The target was a helix-turn-helix transcriptional regulator from Lactococcus, or possibly one domain of it.

Target sequence: MHKNRLKEIRLEKGLTQKQLAQSLEVSPQMVLSWEKGLRNPKESTLEKIANALDVPVDYLTGKIYQIDLTVYEPSEDDIRAVKELIDNYFKKRKK

Starting minibinder sequence: SSAELAAAFDAALDEQLAQNLENDVAATERLDDLILRLLEQPSAPRELRRLVERFANADDEGSEGDIREFGRMFREVREILRRRR

Predicted structure:
């Protein structure tokens, strides 16, 4: 069973399993099974899920991560500083 | 234990069917969780793993087809577990 980020992202978007299932025209049980890893959505289904959640497919499959900074109303200098902090954290952790 | 999980699955499926809860997400989640716990056991039947893999890779259906597909899978799980007693 492949691990995915469906439940995490669905909750970030404030959706119930039923609401997501309605938009995808599947049963809520199917959304549950995808989240538990009992069912593997095909690539075309992953694209539909990603579109319904308004995220990239790579975010859904865990290939990328995104942080929405809009709530902080950041300046360009703020964004540059945060990027540097992130880079430094992961360089220190891995190396 | 494997025996306790199998008994819990059998009882949970009986309750779902007796109470007409095939459309109930919570009843489905309980059965799904029991299957996952059974697969974590070292003694997990190979038949169970093959069944769950077929279900995992099946094509998606409409919502009514989904519910029938879950029902079929749960009944097959119960048959496998009952043969192993």
């Amino acid at each position: 069973m492949h691990k995915n980020r469906l439940k995490e992202i669905r909750l970030e978007k404030g959706l119930t399993q039923k609401q997501l299932a309605q938009s995808l025209e599947v049963s809520p049980q199917m959304v549950l099974s995808w989240e538990k890893g009992l069912r593997n959505p095909k690539e075309s289904t992953l694209e539909k899920i990603a579109n319904a959640l308004d995220v990239p497919v790579d975010y859904l499959t865990g290939k990328i991560y995104q942080i929405d900074l809009t709530v902080y109303e950041p300046s360009e200098d703020d964004i540059r500083a945060v990027k540097e902090l992130i880079d430094n954290y992961f360089k220190k952790r891995k190396k | 234990s494997s025996a306790e999980l199998a008994a819990a699955f059998d009882a949970a499926l009986d309750e779902q069917l007796a109470q007409n809860l095939e459309n109930d997400v919570a009843a489905t989640e309980r059965l799904d969780d029991l299957i996952l716990r059974l697969l974590e056991q070292p003694s997990a039947p190979r038949e169970l793993r093959r069944l769950v893999e077929r279900f995992a890779n099946a094509d998606d259906e409409g919502s009514e087809g989904d519910i029938r597909e879950f029902g079929r899978m749960f009944r097959e799980v119960r048959e496998i577990l009952r043969r192993r007693r």

All structures and outcomes here were computed, with each verdict resting on a prediction model's rating of the interface rather than on an experiment.

## Step 1: E29I

The binder mutation E29I gave a large predicted loss. In the starting design, which served as the first baseline, E29 in helix 2 lay against target L32 and K36 and formed a salt bridge with the lysine. Isoleucine could offer a nonpolar surface but no charge, so the missing ion pair was a likely cause, although the variant could not be placed reliably on the target.

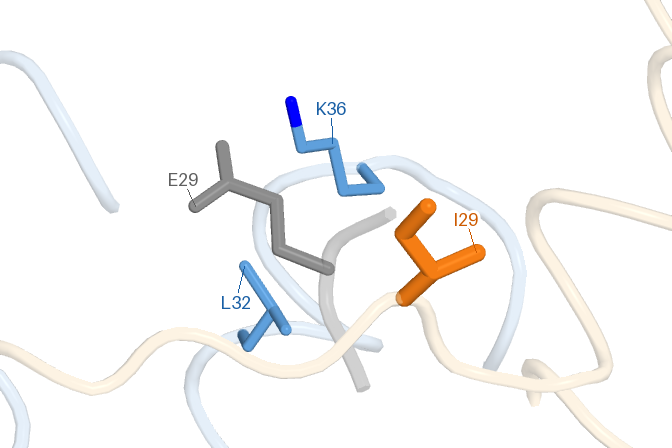
E29I is overlaid on the earlier pose beside target L32 and K36, with the old side chain gray, the new one orange and target residues blue. Dashes in these pictures mark polar contacts in a single prediction; the text follows the consensus of the predictions, so the two can differ.

## Step 2: A56T and S63Q

Together, A56T and S63Q scored below the baseline. In binder helix 3, T56 kept alanine's backbone-to-backbone hydrogen bond with target N40, added a hydrogen bond to the backbone of target L38, and packed against L38, R39 and N40. Binder loop residue 63 touched target V26 and S27 as either serine or glutamine. The added contacts did not explain the decline.

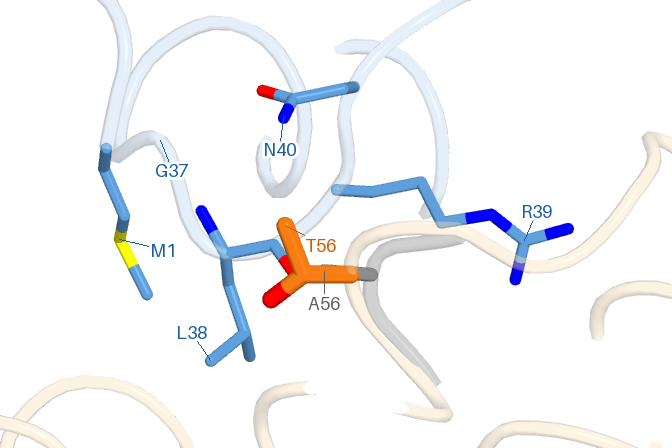
A56T is shown with target L38, R39 and N40.

## Step 3: D60G

D60G was computed to be strongly unfavorable. From the binder loop between helices 3 and 4, D60 had formed a salt bridge with target R39 and a hydrogen bond with target T45. The glycine variant yielded no trustworthy complex, plausibly because it lacked the carboxylate and made the loop more flexible.

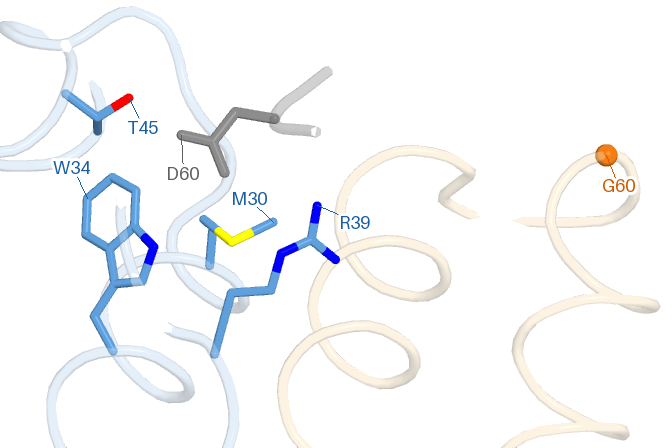
D60G is overlaid on the earlier pose near target M30, W34, R39 and T45.

## Step 4: I35Q

With I35Q, predicted binding was sharply reduced. I35, in binder helix 2, had only grazed target L38, yet the variant's position on the target became uncertain. So marginal a contact hardly accounted for the result. A polar glutamine may instead have disturbed the hydrophobic packing of the binder's own helices.

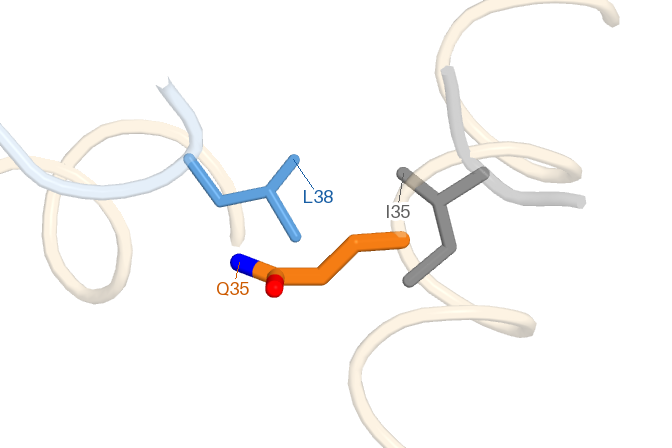
I35Q is shown beside target L38.

## Step 5: M73F

M73F brought a predicted gain and became part of the baseline. Neither methionine nor phenylalanine at this site in binder helix 4 made a persistent contact with the target, so direct recognition did not explain it. The rigid ring may have filled space within the binder and steadied the residues facing the target.

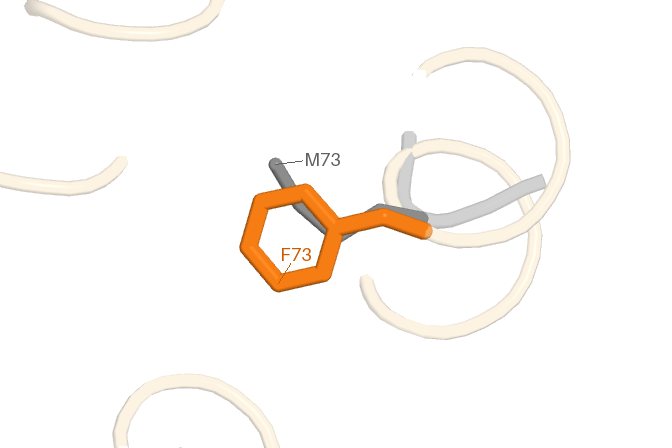
M73F is shown with no target residue close enough to be drawn.

## Step 6: S63N and F70V

The pair S63N and F70V scored far below the new baseline. F70 in binder helix 4 had rested on target Q29, M30 and S33, whereas valine scarcely reached S33. In the binder loop, N63 kept target V26 but lost S27. Binder D32 also lost a hydrogen bond to target S33, and binder D66 stopped packing against target S27, while binder I67 shifted from target Q29 to S27. Removing the broad aromatic surface was a plausible cause, but neither mutation was tested alone.

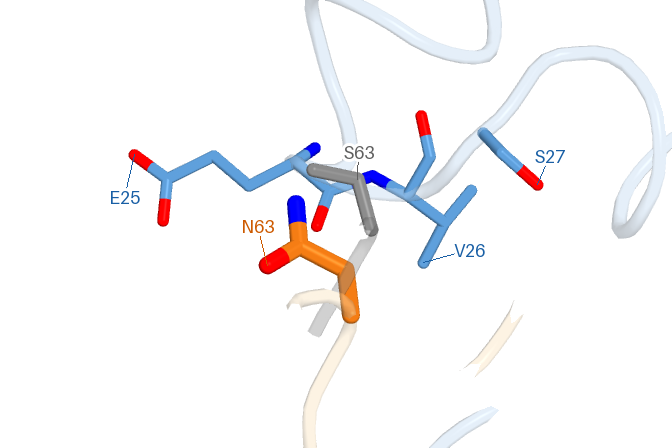
S63N is shown with target E25, V26 and S27.

## Step 7: S1G and D60G

Combining S1G with D60G produced a large predicted loss. S1, at the binder's N terminus, had no lasting target contact, while binder D60 had paired with target R39 and both hydrogen-bonded to and packed against target T45. Again no dependable binding mode emerged. Since D60G had done the same alone, it was probably sufficient here.

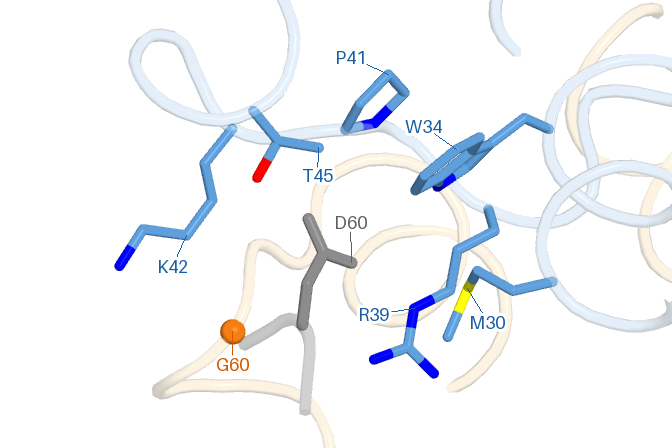
D60G is overlaid on the earlier pose near target R39, P41, K42 and T45.

## Step 8: A56V

A56V reduced predicted binding. The binder's valine preserved the backbone hydrogen bond with target N40 and added packing against target M1, L38 and N40. However, the salt bridge from binder D60 to target R39 disappeared, as did the hydrogen bond from binder D32 to target S33. Valine and the earlier threonine both branch at the beta carbon, and that bulk near the end of helix 3 may have shifted the fit.

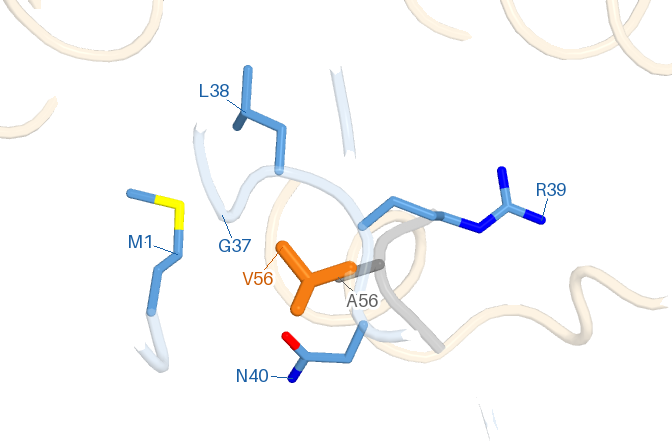
A56V is shown with target M1, L38, R39 and N40.

## Step 9: D32Y and S63G

D32Y with S63G was computed to be favorable, and both were carried forward. In binder helix 2, D32 had hydrogen-bonded to target S33 and touched target L38. Tyrosine gave up that bond and spread across target L32, S33 and L38, a leucine-flanked patch that seemed better suited to a ring than to a charge.

Binder G63 only brushed target E25, V26 and S27. Binder F55 lost a backbone hydrogen bond to target R39, and binder F70 lost contact with target S33. The gain came despite these losses and could not be assigned to either mutation separately.

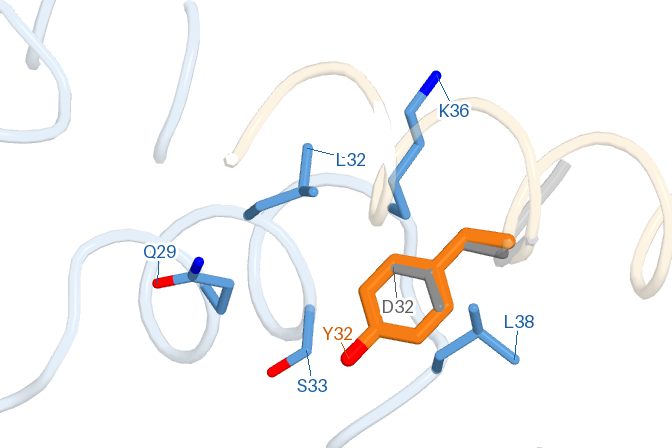
D32Y is shown with target L32, S33, K36 and L38.

## Step 10: F55D and I67Q

F55D and I67Q together led to a predicted loss. F55 in binder helix 3 had lain against target L38 and R39. Aspartate exchanged that packing for a salt bridge with R39, while binder D60 lost its own bridge to the same arginine, suggesting that the new ion pair merely displaced an existing one. In binder helix 4, Q67 barely reached target Q29, where isoleucine had packed. Either polar replacement could have contributed.

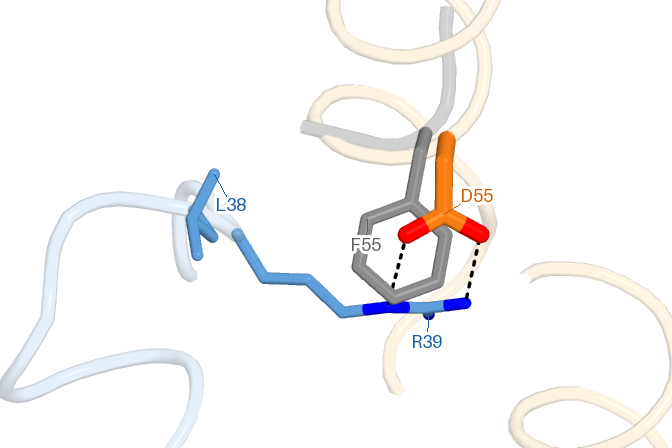
F55D is shown with target L38 and R39.

## Step 11: Y32F

Y32F improved predicted binding and entered the baseline. The binder's phenylalanine covered target L32, S33 and L38 just as tyrosine had, and binder F70 regained its contact with target S33. Because only a hydroxyl was removed, the ring appeared to be the useful part. The hydroxyl may have cost energy to desolvate without finding a hydrogen-bond partner on the target.

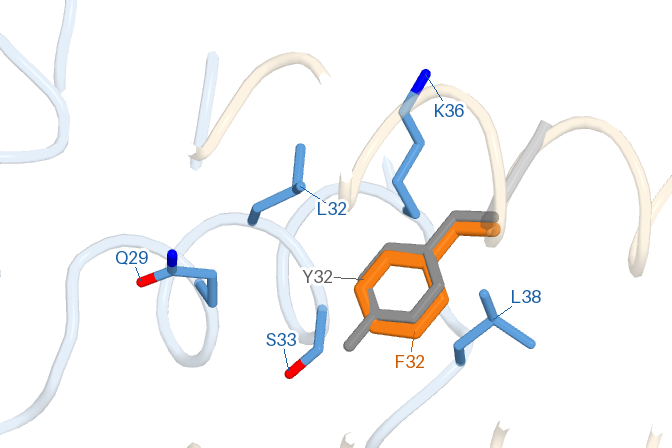
Y32F is shown with target L32, S33, K36 and L38.

## Step 12: V52F and D59Q

The variant carrying V52F and D59Q scored below the baseline. In binder helix 3, F52 packed against target L38, which valine had only skimmed. Binder loop residue 59 kept its backbone hydrogen bond to target R39 despite losing its charge. Elsewhere, packing was lost between binder D60 and target T45, and between binder F70 and target S33. Crowding by the ring or weaker attraction to the target's basic loop could have been responsible.

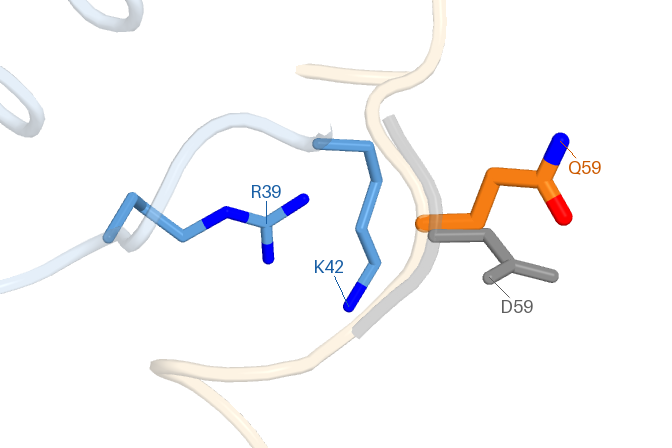
D59Q is shown with target R39 and K42.

## Step 13: E29V and F55Y

For E29V with F55Y, predicted binding was greatly reduced. Binder V29 still touched target L32 but lost both packing and the salt bridge with target K36, and binder Y55 kept target R39 but lost L38. Binder D60 also parted from target T45. New contacts from binder F32 to target K36 and from binder E61 to target S44 did not compensate. The result echoed E29I and supported a need for the glutamate, though F55Y may have shared the cost.

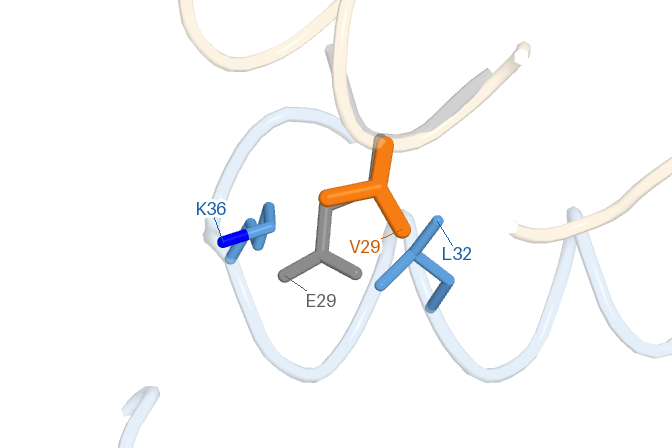
E29V is shown with target L32 and K36.

## Step 14: V52A

V52A left predicted binding essentially unchanged and was not adopted. Like valine, the binder's alanine made only glancing contact with target L38, and binder F70 lost its contact with target S33 without evident penalty. The valine side chain thus seemed to contribute little to recognition.

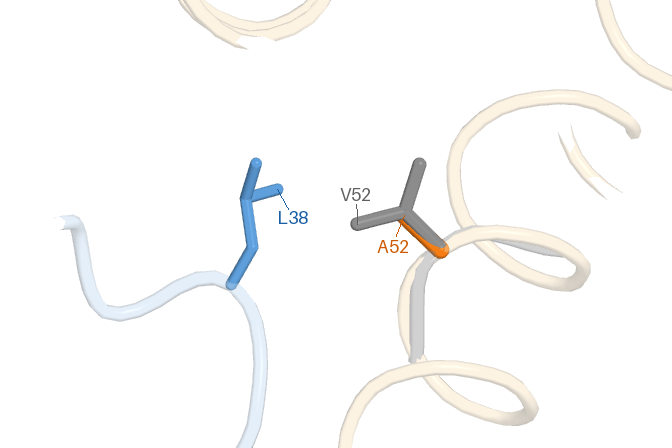
V52A is shown beside target L38.

## Step 15: I67V

I67V scored about level with the baseline, which kept its isoleucine. Binder I67 had packed against target S27 and Q29, and the shorter valine only just reached them. Close packing here appeared dispensable, at least while the residue remained nonpolar.

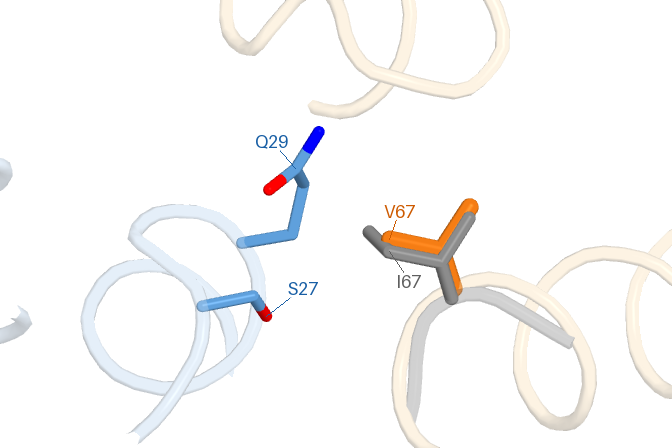
I67V is shown with target S27 and Q29.

## Step 16: T28F

T28F was computed to be unfavorable. T28 in binder helix 2 had fitted against target Q29 and L32. Phenylalanine retained only Q29, and binder F70 lost contact with target S33. One helical turn from binder F32, there may have been too little room for another ring to settle.

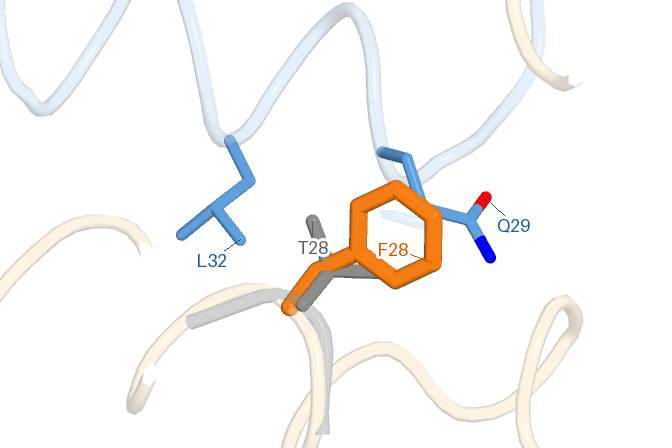
T28F is shown with target Q29 and L32.

## The final design and the target's preferences

The best design was the baseline established in step 11. It differed from the start by D32F, S63G and M73F, scored far above it, and had a confidently predicted interface.

Final sequence: SSAELAAAFDAALDEQLAQNLENDVAATERLFDLILRLLEQPSAPRELRRLVERFANADDEGGEGDIREFGRFFREVREILRRRR

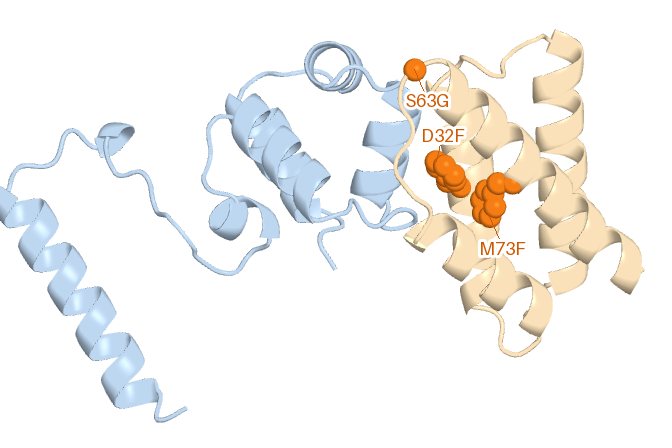
The whole final complex is shown with the target pale blue, the binder pale orange and the side chains that differ from the start as orange spheres.

The predictions favored nonpolar cover for the target surface from Q29 to L38. At binder position 32, phenylalanine suited target L32, S33 and L38 better than tyrosine did. Binder L36 and F55 also covered target L38, and binder F70 lay across target Q29, M30 and S33. Replacements of F55 and F70 fared poorly, though always alongside another mutation. Away from the target, phenylalanine was preferred to methionine at binder position 73, while glycine at 63 was accepted without being tested alone.

The predictions also favored acidic side chains facing the target's basic residues, above all binder E29 at target K36 and binder D60 at target R39 and T45. Binder D33 and E69 added salt bridges to target K36 and R39, respectively, and binder D66 hydrogen-bonded to target S27, though these positions were never varied. A small alanine was preferred at binder position 56, where the backbone paired with target N40. Binder positions 52 and 67 tolerated smaller nonpolar residues.

By these predictions, the changes to avoid in the binder were removing the carboxylate at 29 or 60, placing a polar residue such as glutamine at 35, and introducing beta branching at 56 or a large ring at 28. New contacts at the expense of the salt bridges from binder E29 and D60 were consistently computed to be a poor trade.